Nanobody substitutions against NADPH-dependent 7-cyano-7-deazaguanine reductase

The target was NADPH-dependent 7-cyano-7-deazaguanine reductase from an Actinomycetes bacterium.

Target sequence: MLETLENRFQGRDYLVELGAPEFTSICPLTDAPDFGELTIRYVPGEKLFELKSLRDYLTSFRERKILQEEVVNEVLERLVADGAPRFVEVEGEFAARGGMTTRVVASAGELPDSWISD

Starting nanobody, numbered sequentially along the chain: QVQLQESGGGLVQPGGSLRLSCAASGSISSIRAVGWYRQPPGKQREWVATIFRDGIIHYADSVKGRFAISRDNAKNTVYLQMNDLKPEDTAVYYCNARNLRSESWGQGTQVTVSS

This is the structural model for those sequences.
């Protein structure tokens, strides 16, 4: 369970963007390590994610055998369950293998219209 | 992109040791992952070991306990120490360097384990 803090600015729509540039996991097909970058963007509801807890959670994937698509969706579901954000997006950009890169994006909730032009 | 040159291959008897080197044309401290792959005769290339920029290391089960990967950032070189070599370790060994958007391979060095 991710630790959270009180959002003291609940009447304001604002975006929090968090980066995990050193994300790694294990490819379940080859047992070789996978790596990439995760970006989490969210509009808080009542809670903010506590950063040390989030970092430890993402680091726990280092020894996990899991597909890159599953990583992004599992992280999204955890953020929704523990933080109940008004909007959250998880994007994974994963290192090239054999000349192909993989980018996975998943989201929940609704992004305020004012963010769309950023 | 970074250029990689392997060296240290050769003929060795079962139970012997070899140390492979992978010299890079640029700084390896900026490369997220450097690793070794091997291609046994008549087979597909397979992963052997990886060392990440932050020092985390992974090995294939078949070499764990016998092989050790390390890096020397000052010399821009990654090493593969291979101990207790077996005939099934016979392969061309390739150095690989990966960042998010780039991947470089060396030309390979032959390792032959035979009595």
């Amino acid at each position: 369970m991710l630790e959270t803090l009180e959002n003291r600015f609940q009447g304001r729509d604002y975006l929090v963007e968090l980066g995990a540039p050193e994300f790694t996991s294990i490819c379940p097909l080859t047992d070789a390590p996978d790596f990439g970058e995760l970006t989490i963007r969210y509009v808080p509801g009542e809670k903010l994610f506590e950063l040390k807890s989030l970092r430890d959670y993402l680091t726990s994937f280092r020894e996990r055998k899991i597909l890159q698509e599953e990583v992004v969706n599992e992280v999204l579901e955890r953020l929704v369950a523990d933080g109940a954000p008004r909007f959250v997006e998880v994007e994974g950009e994963f290192a090239a293998r054999g000349g192909m890169t993989t980018r996975v994006v998943a989201s929940a909730g609704e992004l305020p219209d004012s963010w769309i032009s950023d | 992109q970074v250029q990689l040159q392997e060296s240290g291959g050769g003929l060795v008897q079962p139970g012997g040791s070899l140390r492979l080197s992978c010299a890079a044309s640029g700084s390896i401290s900026s490369i997220r992952a450097v690793g070794w792959y091997r291609q046994p005769p008549g087979k597909q290339r397979e992963w052997v070991a990886t060392i990440f920029r932050d020092g985390i290391i992974h090995y294939a089960d078949s070499v764990k306990g016998r092989f050790a990967i390390s890096r020397d950032n000052a010399k821009n070189t990654v090493y593969l120490q291979m101990n207790d070599l077996k005939p099934e370790d016979t392969a061309v060994y390739y150095c690989n360097a990966r960042n998010l958007r780039s991947e470089s391979w060396g030309q390979g060095t032959q390792v032959t384990v035979s009595s």

All structures and binding effects were predicted computationally rather than measured.

Trial 1. F52Q/L100N changed two loops of the starting nanobody, the first reference. In CDR2, Phe52 lay against target Thr24, Pro33 and Phe35. In CDR3, Leu100 contacted target Gly36, Glu37 and Glu93 through Ala95, with a backbone hydrogen bond to Ala96. With both substitutions, the predicted complex was weaker. Gln52 and Asn100 hydrogen-bonded to target Thr24 and Glu37, respectively, which perhaps did not repay the lost nonpolar contact.

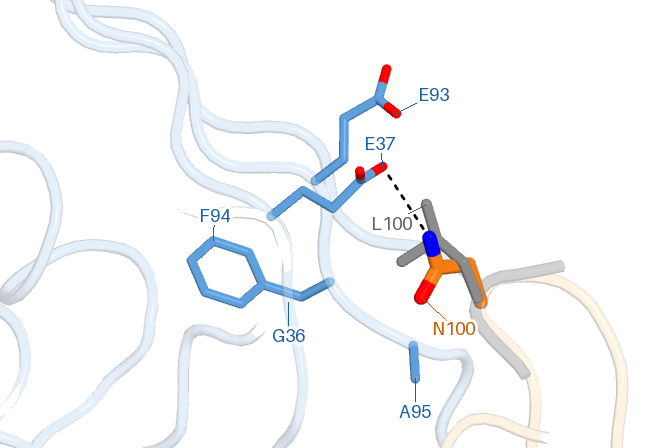
L100N beside target Gly36, Glu37 and Glu93 through Ala95, with the old side chain gray, the new one orange and target residues blue. Here and below, any dashes link polar atoms that lie close in one sampled model; the text counts only contacts that most of the models share.

Trial 2. A33L/E103G replaced CDR1 Ala33, which rested on target Phe35, and CDR3 Glu103, which grazed target Gly98. The pair was predicted to be highly detrimental to binding. No reliable complex emerged. Leucine may have crowded Phe35, although glycine could also have loosened CDR3.

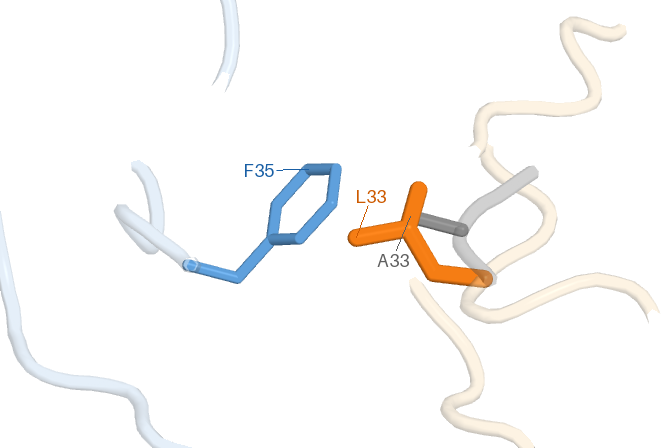
A33L beside target Phe35.

Trial 3. N99R altered a CDR3 asparagine that only brushed target Phe35 and Ala95. In silico, it lowered affinity sharply. The nanobody could not be placed with confidence, and the sparse original contacts did not explain so large a loss.

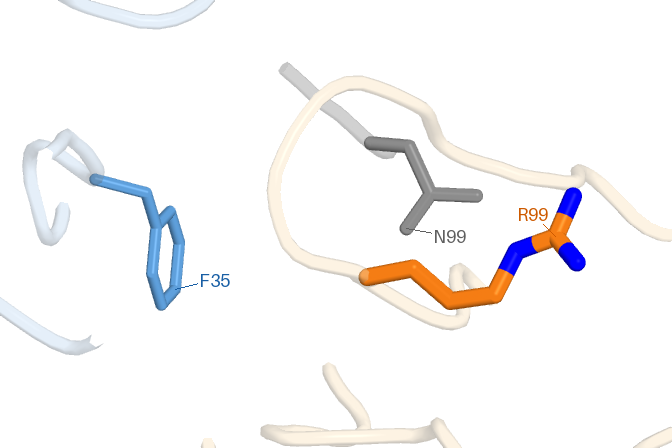
N99R beside target Phe35.

Trial 4. D54S removed the CDR2 carboxylate that paired with Arg62 on a target helix. The predicted effect on binding was negligible, and the reference stood. Ser54 made no lasting target contact, suggesting that the salt bridge contributed little, as is common when water competes for the charges.

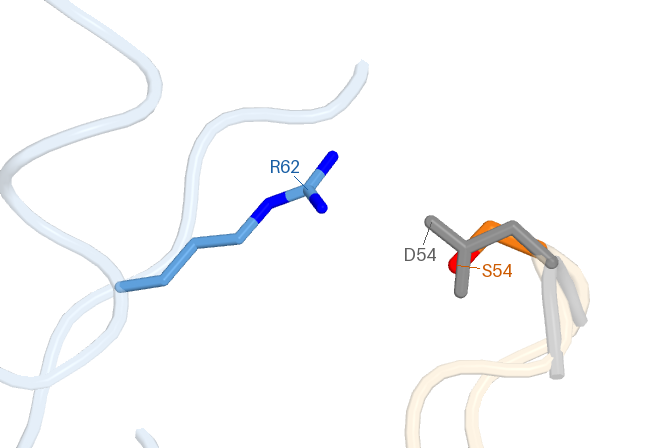
D54S beside target Arg62.

Trial 5. H58M replaced a CDR2 histidine lying against target Ile26 and Pro33. With methionine, the modelled complex was weaker. Met58 kept both contacts, but binder Thr50 lost its contact with Pro33, so the flexible chain may have disturbed neighboring packing.

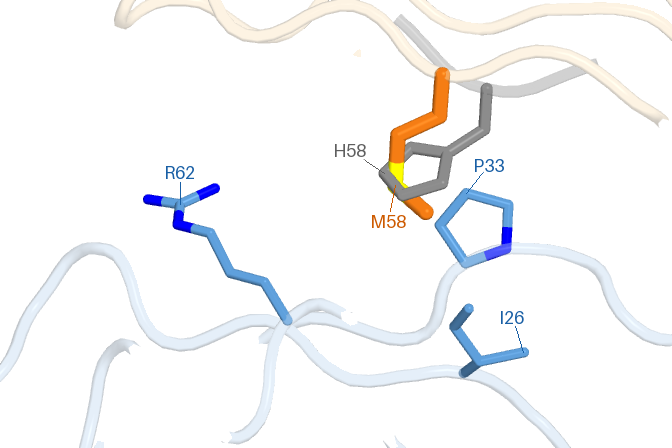
H58M with target Ile26, Pro33 and Arg62.

Trial 6. I56N/N99D changed CDR2 Ile56, which leaned on target Arg62, and CDR3 Asn99, at the edge of target Phe35 and Ala95. The pair was predicted to be roughly neutral and was not kept. Both new residues only skimmed the target. Isoleucine's contact was probably worth little, unless the two effects cancelled.

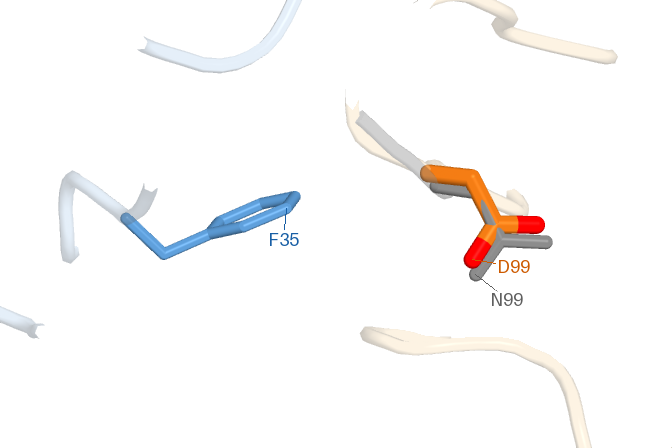
N99D beside target Phe35.

Trial 7. I56Y/L100N replaced binder Ile56, on target Arg62, and binder Leu100, on the target patch around Glu37 and Phe94. Computed affinity rose, and this design became the reference. Tyr56 still lay against Arg62, while Asn100 contacted Glu37 and hydrogen-bonded to the backbone of target Pro21. Binder Arg32, Thr50 and Arg98 lost, respectively, a salt bridge to target Glu22, contact with Pro33 and a hydrogen bond to Ala96. The broader ring and new hydrogen bond may have outweighed these losses. L100N had also appeared in the unfavorable first trial, so its partner seemed to matter.

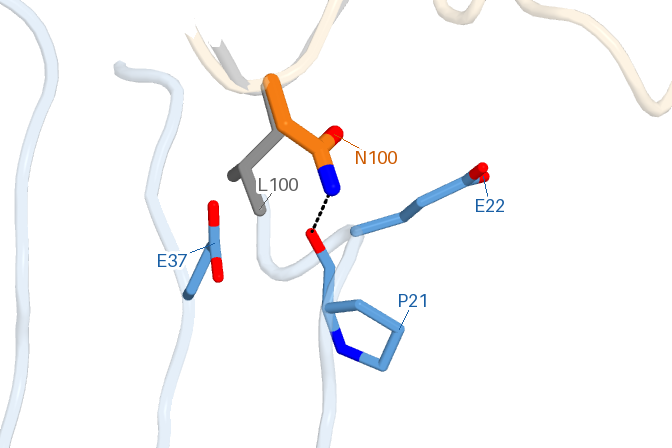
L100N with target Pro21, Glu22 and Glu37, the old binder overlaid on the new pose.

Trial 8. H58L changed binder His58, which now rested on target Ile26. The predicted effect on binding was favorable, and Leu58 joined the reference. It made only glancing contact with target Ile26, Arg62 and Glu63, and binder Phe52 left target Pro33 and Phe35. Framework Asp61 no longer sat near target Asp31, so reduced repulsion between these acids may have helped.

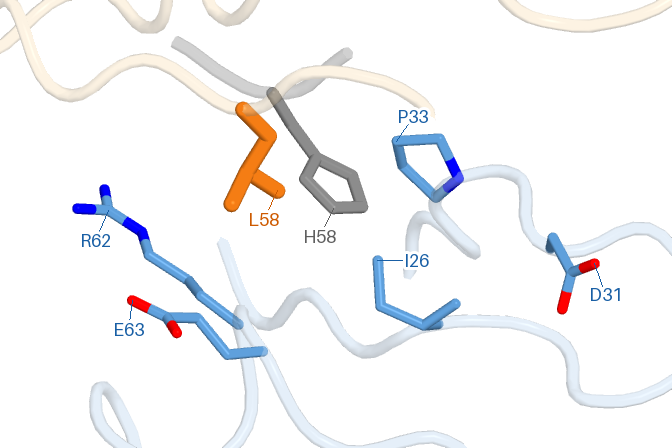
H58L with target Ile26, Asp31, Pro33, Arg62 and Glu63.

Trial 9. F52L shortened binder Phe52, whose remaining partner was target Thr24. With leucine, the predicted complex was tighter, making this the new reference. Leu52 settled against target Arg62, and binder Asn100 renewed its packing against target Glu37. A smaller nonpolar side chain plausibly let CDR2 fit better beside the long aliphatic stem of Arg62.

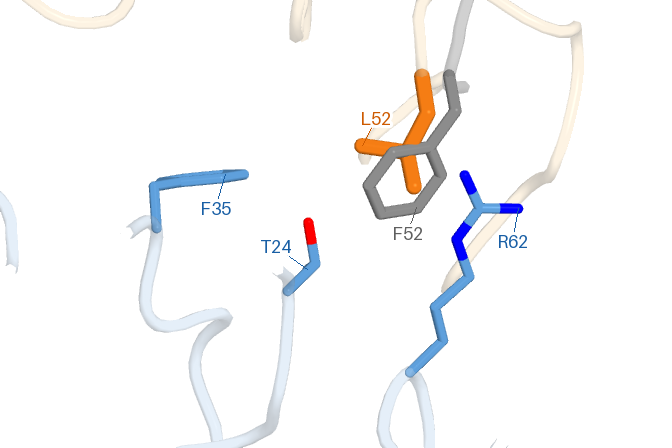
F52L with target Thr24, Phe35 and Arg62.

Trial 10. Y56M replaced binder Tyr56, which by now lay across target Arg62 and Glu63 and hydrogen-bonded to the latter. The substitution was predicted to be detrimental to binding. Met56 touched both residues but had no hydroxyl for the hydrogen bond, a likely cause. Binder Leu58 also lost contact with Glu63, and binder Arg101 lost its salt bridge to target Glu37.

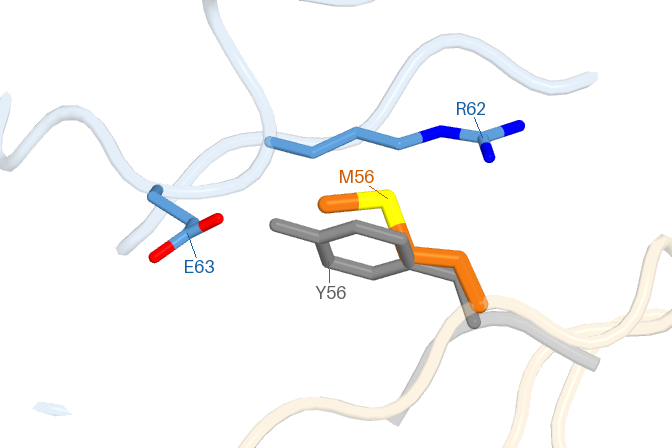
Y56M beside target Arg62 and Glu63.

Trial 11. L52P/N100S changed binder Leu52, against target Arg62, and binder Asn100, now hydrogen-bonded to both target Glu37 and the Pro21 backbone. In silico, affinity fell steeply. Pro52 contacted target Phe35 instead, and Ser100 made only a backbone hydrogen bond to target Ala96. Binder Arg32 and Arg101 lost their links to Pro21 and Glu37, respectively, and binder Asp54 approached the like-charged target Glu22. Proline may have distorted CDR2, or serine may have been too short to bridge asparagine's partners.

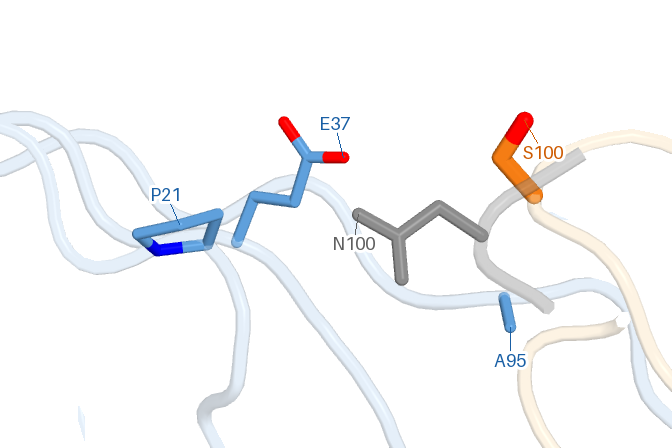
N100S with target Pro21, Glu37 and Ala95.

Trial 12. L58Y enlarged binder Leu58, which touched target Glu63. The computed effect on binding was about null, so leucine stayed. Tyr58 spread over target Thr24, Ile26, Pro33 and Arg62 and hydrogen-bonded to the Arg62 backbone. However, binder Tyr56 lost its hold on Glu63, and binder Asp61 again neared target Asp31. These costs probably offset the added contact.

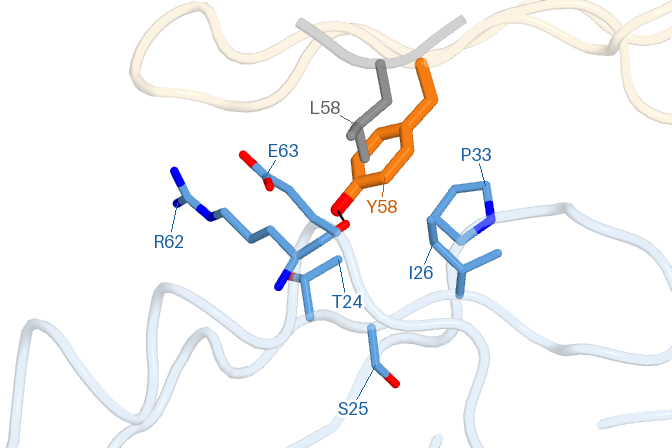
L58Y with target Thr24, Ser25, Ile26, Pro33, Arg62 and Glu63.

Trial 13. T50V/L52W altered CDR2 Thr50, which grazed target Pro33 and Phe35, and CDR2 Leu52, on target Arg62. With both introduced, the modelled complex was much weaker. Val50 scarcely reached Pro33, and Trp52 lay on target Thr24 and Phe35 instead of Arg62. Binder Arg32 lost a hydrogen bond to Thr24, and framework Trp47 lost contact with target Asp31. The bulky indole may have displaced them, though neither substitution was tested alone.

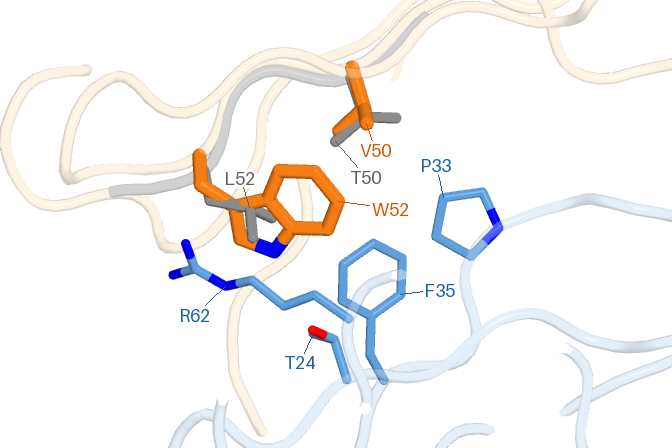
T50V/L52W with target Thr24, Pro33, Phe35 and Arg62.

Trial 14. Y56I/N100L restored the starting residues in place of binder Tyr56, hydrogen-bonded to target Glu63, and binder Asn100, bonded to target Pro21 and Glu37. The reversal was predicted to be strongly detrimental to binding. No dependable pose was found. Neither aliphatic side chain could supply those hydrogen bonds, suggesting that the reference relied on at least one of the two polar residues.

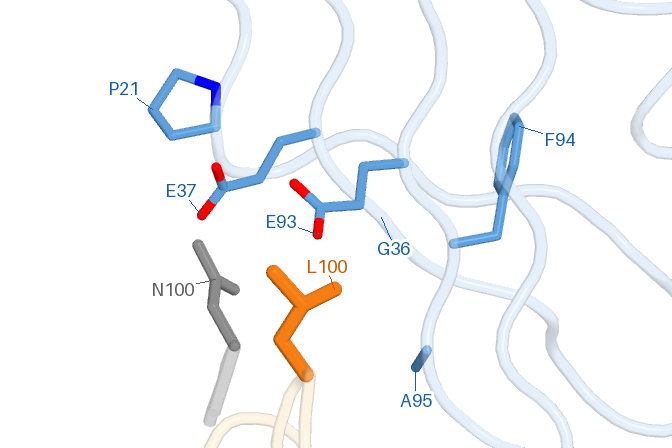
N100L with target Pro21, Gly36, Glu37 and Glu93 through Ala95.

Trial 15. D54G/L58G removed the side chains of binder Asp54, paired with target Arg62, and binder Leu58, against target Glu63. Computed affinity dropped greatly, and the binding geometry was uncertain. Since serine had earlier been tolerated at position 54, losing Leu58 or making CDR2 too flexible seemed likelier causes than losing the salt bridge.

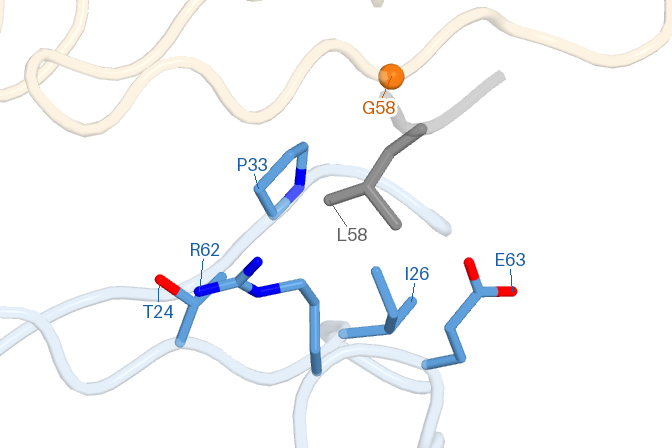
L58G with target Thr24, Ile26, Pro33, Arg62 and Glu63.

Trial 16. R53N replaced CDR2 Arg53, which lay along target Glu22 and formed a salt bridge with it. The predicted effect on binding was unfavorable. Asn53 hardly reached Glu22, and binder Arg101 lost its salt bridge to target Glu37. Arginine's length and positive charge probably both suited this acidic site.

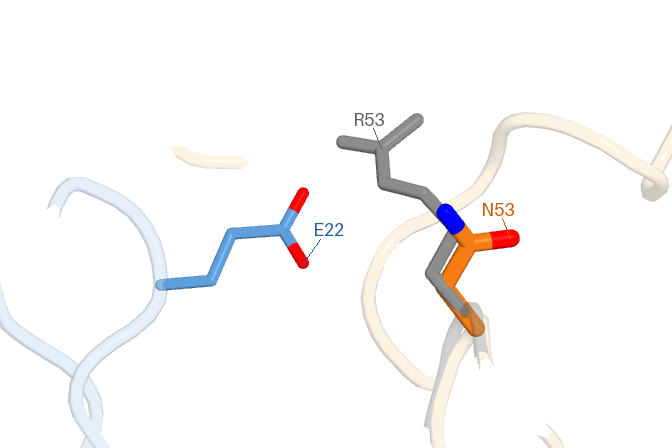
R53N beside target Glu22.

The best design came from trial 9 and carried F52L/I56Y/H58L/L100N. It was predicted to bind far better than the starting nanobody, with a confidently modelled interface.

Final sequence: QVQLQESGGGLVQPGGSLRLSCAASGSISSIRAVGWYRQPPGKQREWVATILRDGYILYADSVKGRFAISRDNAKNTVYLQMNDLKPEDTAVYYCNARNNRSESWGQGTQVTVSS

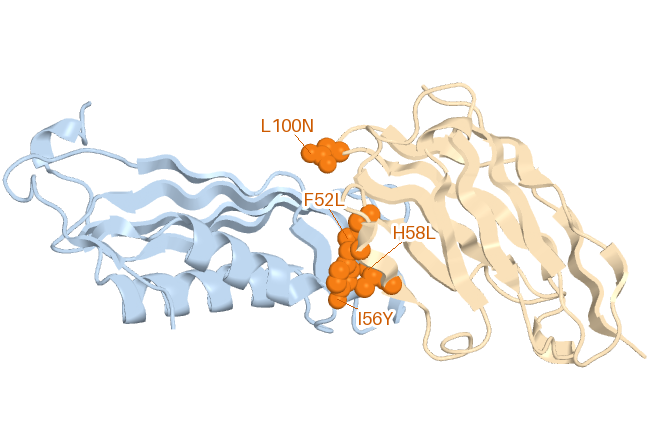
The final complex, with the target pale blue, the binder pale orange and side chains that differ from the start as orange spheres.

Overall, the predictions favored basic and hydrogen-bonding side chains facing the target's acids and exposed backbone. Binder Arg53 paired with target Glu22 and binder Arg101 with target Glu37, while binder Asn100 bridged Glu37 and the Pro21 backbone. Around target Arg62 and Glu63, they favored leucine at binder position 52, a hydrogen-bonding tyrosine at 56, and leucine or tyrosine at 58. The charge at 54 appeared dispensable in the starting design.

Several binder residues carried the modelled interface but, like Arg101, were never varied. Arg32 hydrogen-bonded to the target backbone at Pro21 through Phe23 and at Gly36, Trp47 covered target Asp31 through Pro33, Asp61 paired with target Lys65, and Arg98 rested on target Phe35 and Ala95.

The predictions disfavored arginine at binder position 99, asparagine at 53 and methionine at 56 or 58. On the weaker evidence of paired substitutions, they also argued against bulk at 33, glutamine, proline or tryptophan at 52, serine at 100, and glycines at 54 and 58 together.